Target: Glyoxalase/fosfomycin resistance/dioxygenase domain-containing protein, from Bacilli

Target sequence: MIKAVTYFNFENSLEALEYYKNNFNAEVVTRTMGNDPVFRDMPDEYKMPEEVAKKFVMNAEFNILGRTFMVSDTIGNKPINNEGVNVCFTFDGDNDVERERITEFFYKAIERGCEEVMPLDKTEWTDLYGMFKDPFGITWMVNAVYEEIQ

Starting binder sequence: SDRERARAKIALAGRLIARVLEERGEDGEVRAQTKDLHEQVIAAVMLNAPARSYDRIIARLRALLQ

Predicted complex (target, then binder):
Amino acid sequence: MIKAVTYFNFENSLEALEYYKNNFNAEVVTRTMGNDPVFRDMPDEYKMPEEVAKKFVMNAEFNILGRTFMVSDTIGNKPINNEGVNVCFTFDGDNDVERERITEFFYKAIERGCEEVMPLDKTEWTDLYGMFKDPFGITWMVNAVYEEIQ
Amino acid sequence: SDRERARAKIALAGRLIARVLEERGEDGEVRAQTKDLHEQVIAAVMLNAPARSYDRIIARLRALLQ
Repeated sequence: MIKAVTYFNFENSLEALEYYKNNFNAEVVTRTMGNDPVFRDMPDEYKMPEEVAKKFVMNAEFNILGRTFMVSDTIGNKPINNEGVNVCFTFDGDNDVERERITEFFYKAIERGCEEVMPLDKTEWTDLYGMFKDPFGITWMVNAVYEEIQ
Repeated sequence: SDRERARAKIALAGRLIARVLEERGEDGEVRAQTKDLHEQVIAAVMLNAPARSYDRIIARLRALLQ
């Protein structure tokens, strides 16, 4: 079975993780830093300097609204541009619990400083749709769908 | 847990890399292969790879000690 995992790259993933933890109720499942004890016995010539390693996220796995994401810090000097990246949470529009979770997620994001791109509202194709951009350039969308019973 | 097993294998790979460089590090081909295997450990860590992903890397490191 083929699966996709949304994998972010940031210049400062610790900052992004703290933001998502506090503002999107993200749950950090695992996190491996550049100075993780599993690297203790690695030859010094292969290690990054401690000052860099202690702040460098090798990989972190986190959940938002029950979906898994991964993140690592960028390697090299190039700036990161996430302006074209969108994550869309589709949810069962007839499920009141999911509607409440999505509504709370969206309004908390706006309250916590995300840029509202499309207000959470009814559209011609659905009863609940909205779009916002976070401080790291990721665009988040929510869209109610009405699935057939299959 | 698989994560605990993966972490143990990452640590083992690090010890094997250190041993290869200490015992065989003056051999340029051995050093080049060891660097490649280190890079593969790092790539696997950056994917939060399951424990089994490290098994062939470890086997190749052990072979370099022979």

All structures and binding effects described here are computed predictions, not laboratory measurements.

## Round 1: position 10

Q: What happens with I to L at position 10, in the binder's first helix?

A: The edit is predicted to be harmless, with no real gain. Leucine rests against the target's V38 and F39 just as isoleucine does, so this hydrophobic patch seems to accept either shape. The starting design remains the template, the best design so far and the base for new edits.

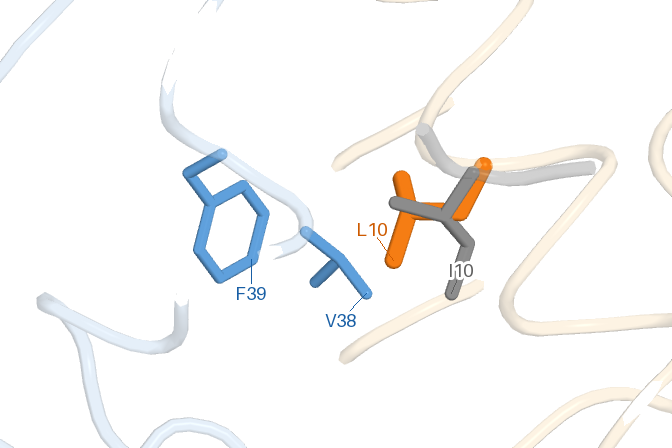
I to L at binder position 10, with the old side chain gray, the new one orange and target V38 and F39 blue. The close-ups each come from a single predicted structure, whose polar contacts are dashed; the text goes by what most predictions agree on, which may be fewer bonds.

## Round 2: positions 7 and 11

Q: How does the first helix take R to L at position 7 with A to I at position 11?

A: The modelled interaction gets weaker. Both new side chains touch target V38, but leucine cannot keep arginine's salt bridge to target D36. Elsewhere, binder R3 gains a hydrogen bond to the target backbone, while binder R15 comes near the like-charged target R40. The lost bridge is a plausible cause, though the edits are not separated here.

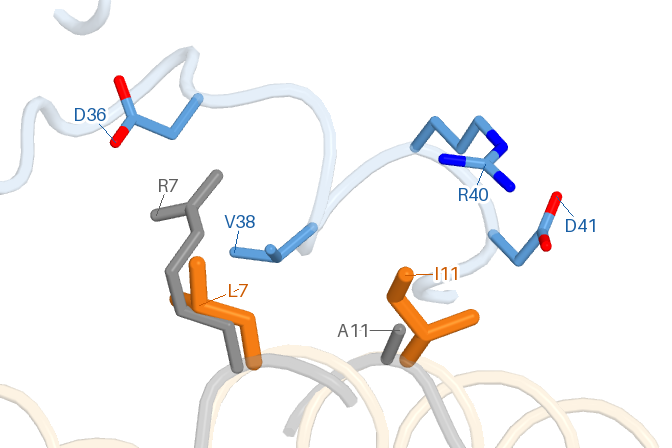
R to L at position 7 and A to I at position 11, with target D36, V38, R40 and D41.

## Round 3: position 48

Q: What does N to V at position 48, in a binder loop, do?

A: Predicted binding hardly changes, and the template stays. Asparagine's hydrogen bonds to target T30 and E61 give way to valine's packing against target N59 and M70. The new nonpolar contact may offset the polar ones lost.

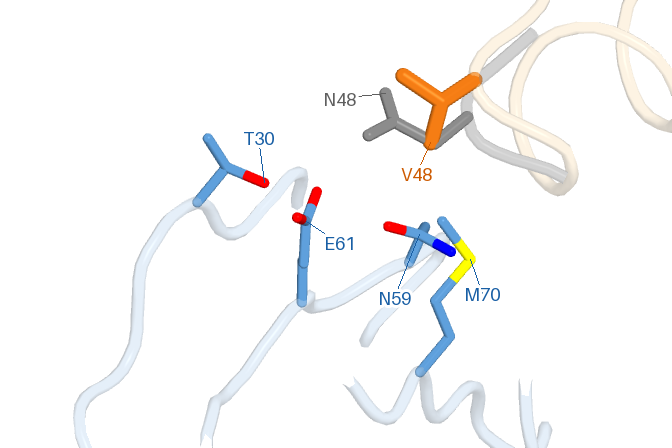
N to V at position 48, with target T30, N59, E61 and M70.

## Round 4: positions 7 and 18

Q: What about R to E at position 7 together with A to R at position 18?

A: The pair ties with the template in silico and is not kept. Binder E7 still touches target V38 but has no salt bridge to D36. Farther along the first helix, R18 retains alanine's contact with target P43 and hydrogen-bonds to the backbone of target D41 and M42, although it lies near the positive target K47. Binder R3 also gains a hydrogen bond. Gains and losses may be cancelling.

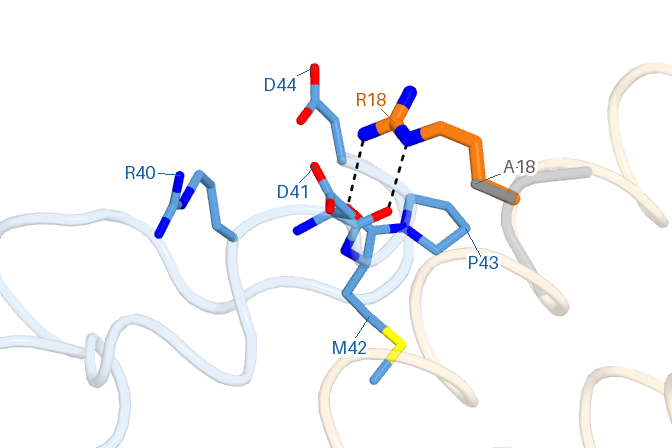
A to R at position 18, with target R40 through D44.

## Round 5: position 15

Q: How does R to Y at position 15, in the first helix, fare?

A: It underperforms the template in silico. Arginine lies against target D41, whereas tyrosine only grazes it. A flexible, positive side chain probably suits this acidic neighbour better than a rigid, neutral ring.

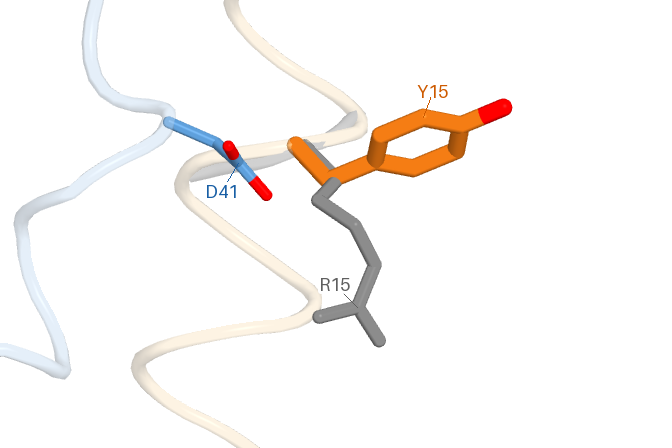
R to Y at position 15, with target D41.

## Round 6: position 42

Q: In the binder's second helix, what follows from I to V at position 42?

A: The modelled interaction holds about level, so the template stands. Valine, one carbon smaller, loses most of isoleucine's contact with target M58, suggesting that this particular contact contributes little.

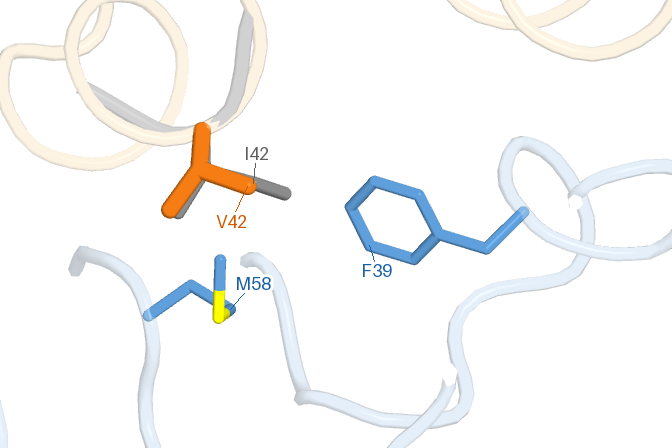
I to V at position 42, with target F39 and M58.

## Round 7: positions 17 and 31

Q: What comes of I to D at position 17 with R to Y at position 31, one in each helix?

A: The combination is predicted to be very harmful, and the binder can no longer be placed reliably. In the template, I17 nestles against target M42, P43 and Y46, and binder R31 forms a salt bridge with target E45. Putting a charge into that hydrophobic patch could be costly, as could removing the bridge, but their shares are unknown.

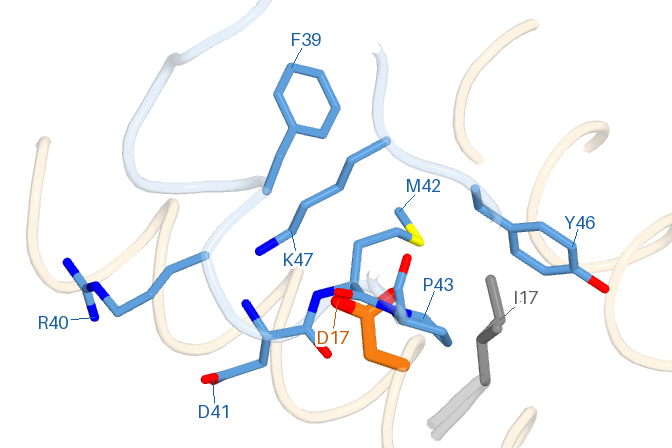
I to D at position 17, laid onto the template's pose, with target residues including M42, P43 and Y46.

## Round 8: positions 38 and 42

Q: How does the second helix respond to H to L at position 38 and I to M at position 42?

A: Together they are predicted to be harmless, but they do not displace the template. Leucine keeps histidine's contacts with target M42 and Y46, and the new methionine reaches target F39 as well as M58. Touching more of the target brings no evident benefit here.

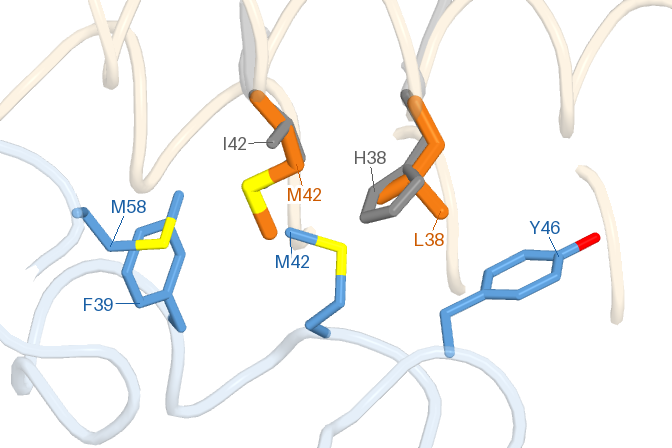
H to L at position 38 and I to M at position 42, with target F39, M42, Y46 and M58.

## Round 9: positions 38 and 48

Q: And H to I at position 38 with N to T at position 48?

A: This variant underperforms badly in silico, with no trustworthy bound arrangement to inspect. The edits replace the histidine lying against target M42 and Y46 and the asparagine bonded to target T30 and E61. Both newcomers branch close to the backbone, which might alter the fit, but the cause is unresolved.

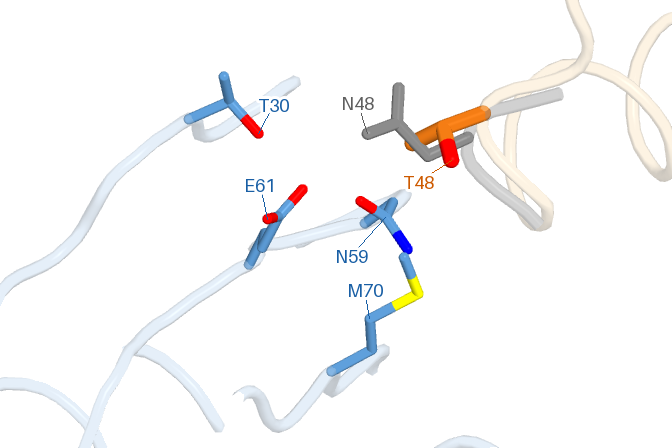
N to T at position 48, with target T30, N59, E61 and M70.

## Round 10: positions 34 and 45

Q: What do T to F at position 34 and V to L at position 45, both in the second helix, bring?

A: The modelled interaction gets much weaker. Phenylalanine meets target Y46, which threonine scarcely reaches, and leucine adds target T32 to valine's partners F39 and M58. However, binder I10 loses target F39, and binder L21 loses target Y46. Added bulk on one helix may be crowding out the other.

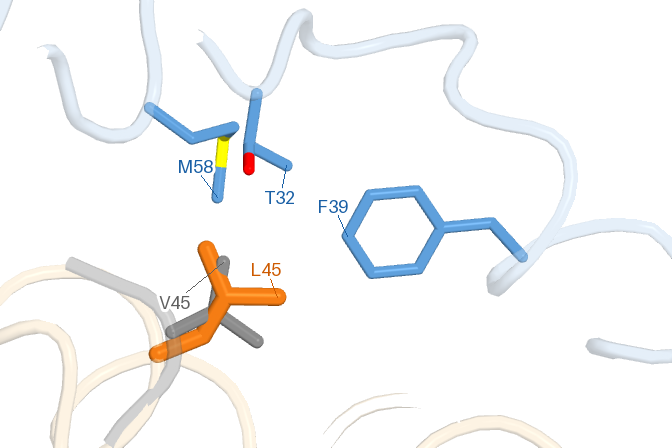
V to L at position 45, with target T32, F39 and M58.

## Round 11: position 7

Q: What is the effect of R to I at position 7 alone?

A: It is predicted to be harmful. Contact with target V38 survives, but the salt bridge to target D36 disappears. This suggests that the charge pair matters, consistent with round 2 and with possible compensation by binder R18 in round 4.

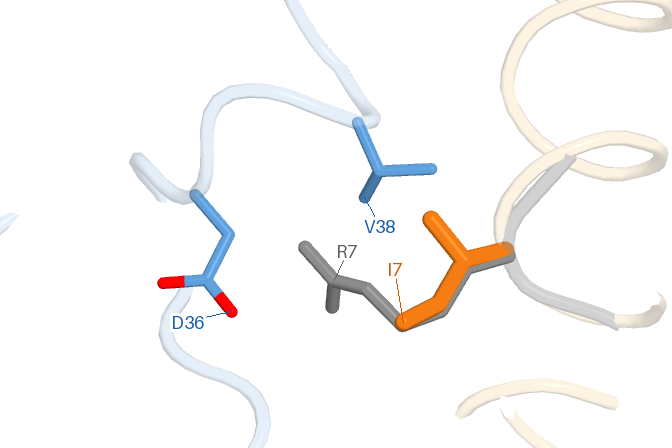
R to I at position 7, with target D36 and V38.

## Round 12: position 46

Q: Near the end of the second helix, what does M to R at position 46 do?

A: The modelled interaction gets stronger, and this design becomes the template. The backbone hydrogen bonds to target Y7 and N59 persist, as does packing against target M58 and I75. Arginine adds hydrogen bonds to target S72 and the backbone of D73. Its long stem apparently stands in for methionine while its polar tip finds new partners.

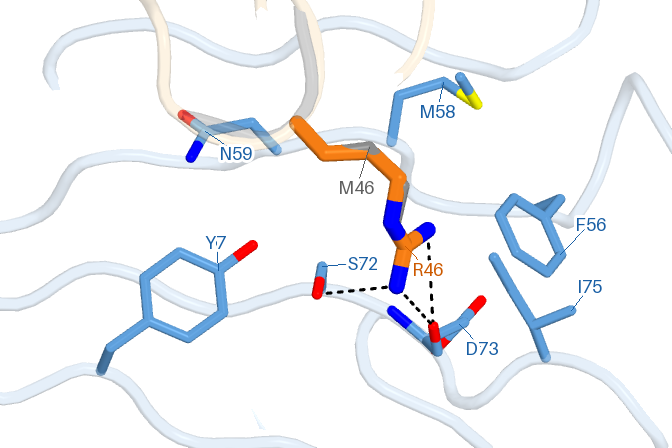
M to R at position 46, with target residues including M58, S72, D73 and I75.

## Round 13: position 48

Q: With binder R46 in place, how does N to T at position 48 fare?

A: It underperforms the new template in silico. Threonine hydrogen-bonds to target N59 in place of T30 and E61, seemingly a poor trade. Valine gives up the same bonds without penalty in round 3, perhaps because it gains packing against target M70, though the templates differ.

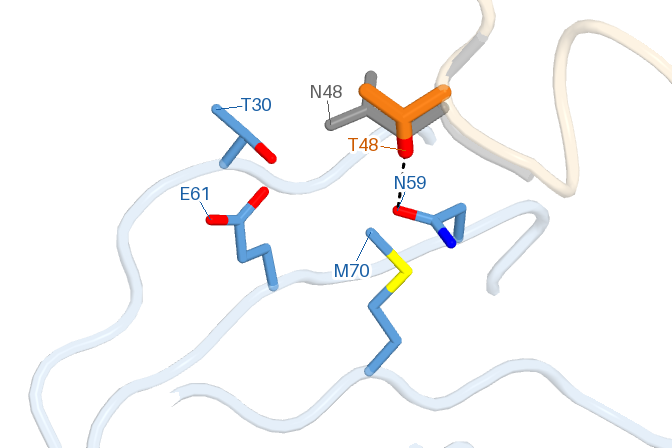
N to T at position 48, shown with target T30, N59, E61 and M70.

## Round 14: positions 15 and 18

Q: What happens with R to K at position 15 and A to K at position 18?

A: Predicted binding stays about the same, and neither edit is carried forward. The two first-helix lysines preserve the existing contacts with target D41 and P43, respectively. Unlike tyrosine, lysine keeps position 15 flexible and positive, which may explain the tolerance.

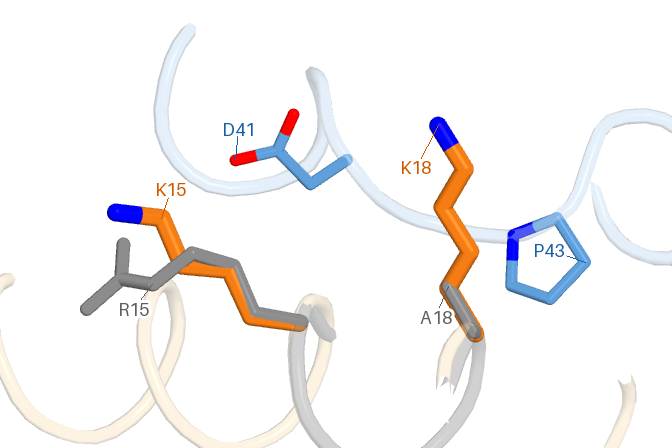
R to K at position 15 and A to K at position 18, with target D41 and P43.

## Round 15: positions 11 and 17

Q: How about A to K at position 11 with I to R at position 17, on that same helix?

A: The pair is predicted to be severely harmful. Binder R17 keeps target Y46 but loses isoleucine's contacts with M42 and P43. Binder K11 makes fuller contact with target V38, yet sits near the positive target R40. A new salt bridge from binder R15 to target D41 does not rescue the design. Lost packing and charge repulsion may both contribute.

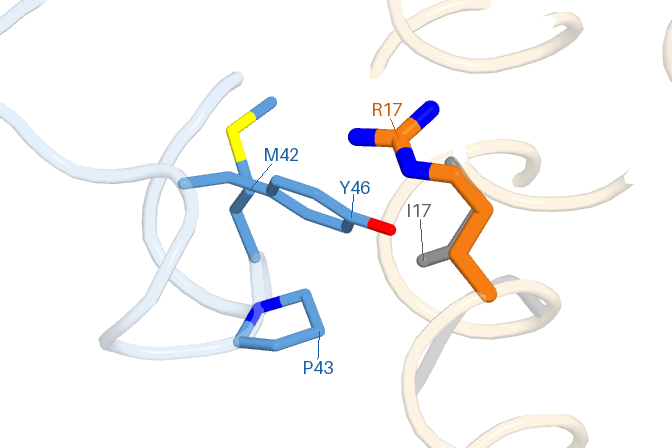
I to R at position 17, with target M42, P43 and Y46.

## Round 16: positions 22 and 38

Q: What results from E to K at position 22 with H to F at position 38?

A: The pair outperforms the template in silico, and both edits are kept. Position 22, in the first helix, has no lasting target contact before or after. In the second helix, phenylalanine meets target M42 and Y46 as histidine does, and its more hydrophobic ring may suit them better. Neither edit is tested alone, so the gain belongs to the pair.

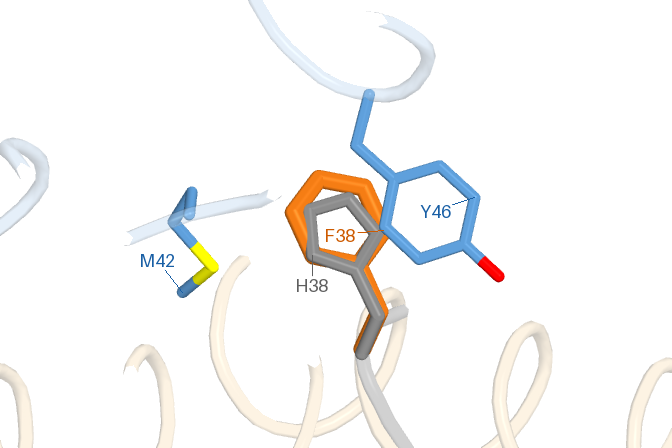
H to F at position 38, with target M42 and Y46.

## What this target wants

The best design comes from round 16 and far outperforms the start in silico. It carries E to K at position 22, H to F at position 38 and M to R at position 46.

Final binder sequence: SDRERARAKIALAGRLIARVLKERGEDGEVRAQTKDLFEQVIAAVRLNAPARSYDRIIARLRALLQ

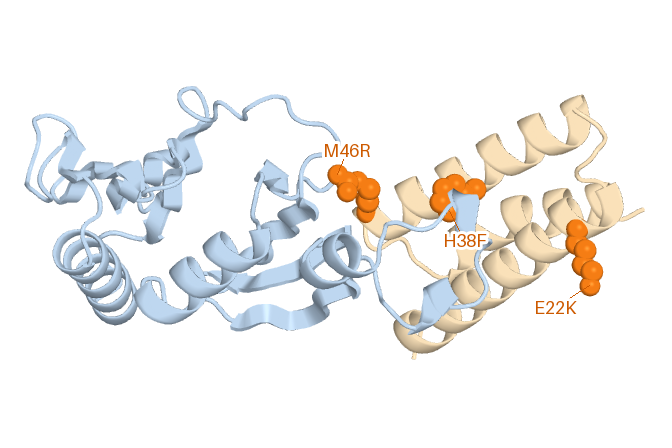
The final complex, with the target pale blue, the binder pale orange and side chains that differ from the start as orange spheres.

The predictions favor a hydrophobic binder face: isoleucine or leucine at position 10 against target V38 and F39, isoleucine at 17 against target M42, P43 and Y46, and valine at 45 against target F39 and M58. Phenylalanine at 38 is favored in company with lysine at 22, while position 42 tolerates several nonpolar shapes.

Around that face, they favor arginine at 7 for target D36, a flexible positive residue at 15 beside target D41, and arginine at 46, which combines packing with hydrogen bonds to target S72 and D73. Position 48 accepts asparagine or valine.

They argue against aliphatic residues at 7, tyrosine at 15 and threonine at 48. The largest predicted losses come from paired edits, so individual blame is uncertain, but they caution against a charge at 17, extra bulk at both 34 and 45, and isoleucine at 38 combined with threonine at 48.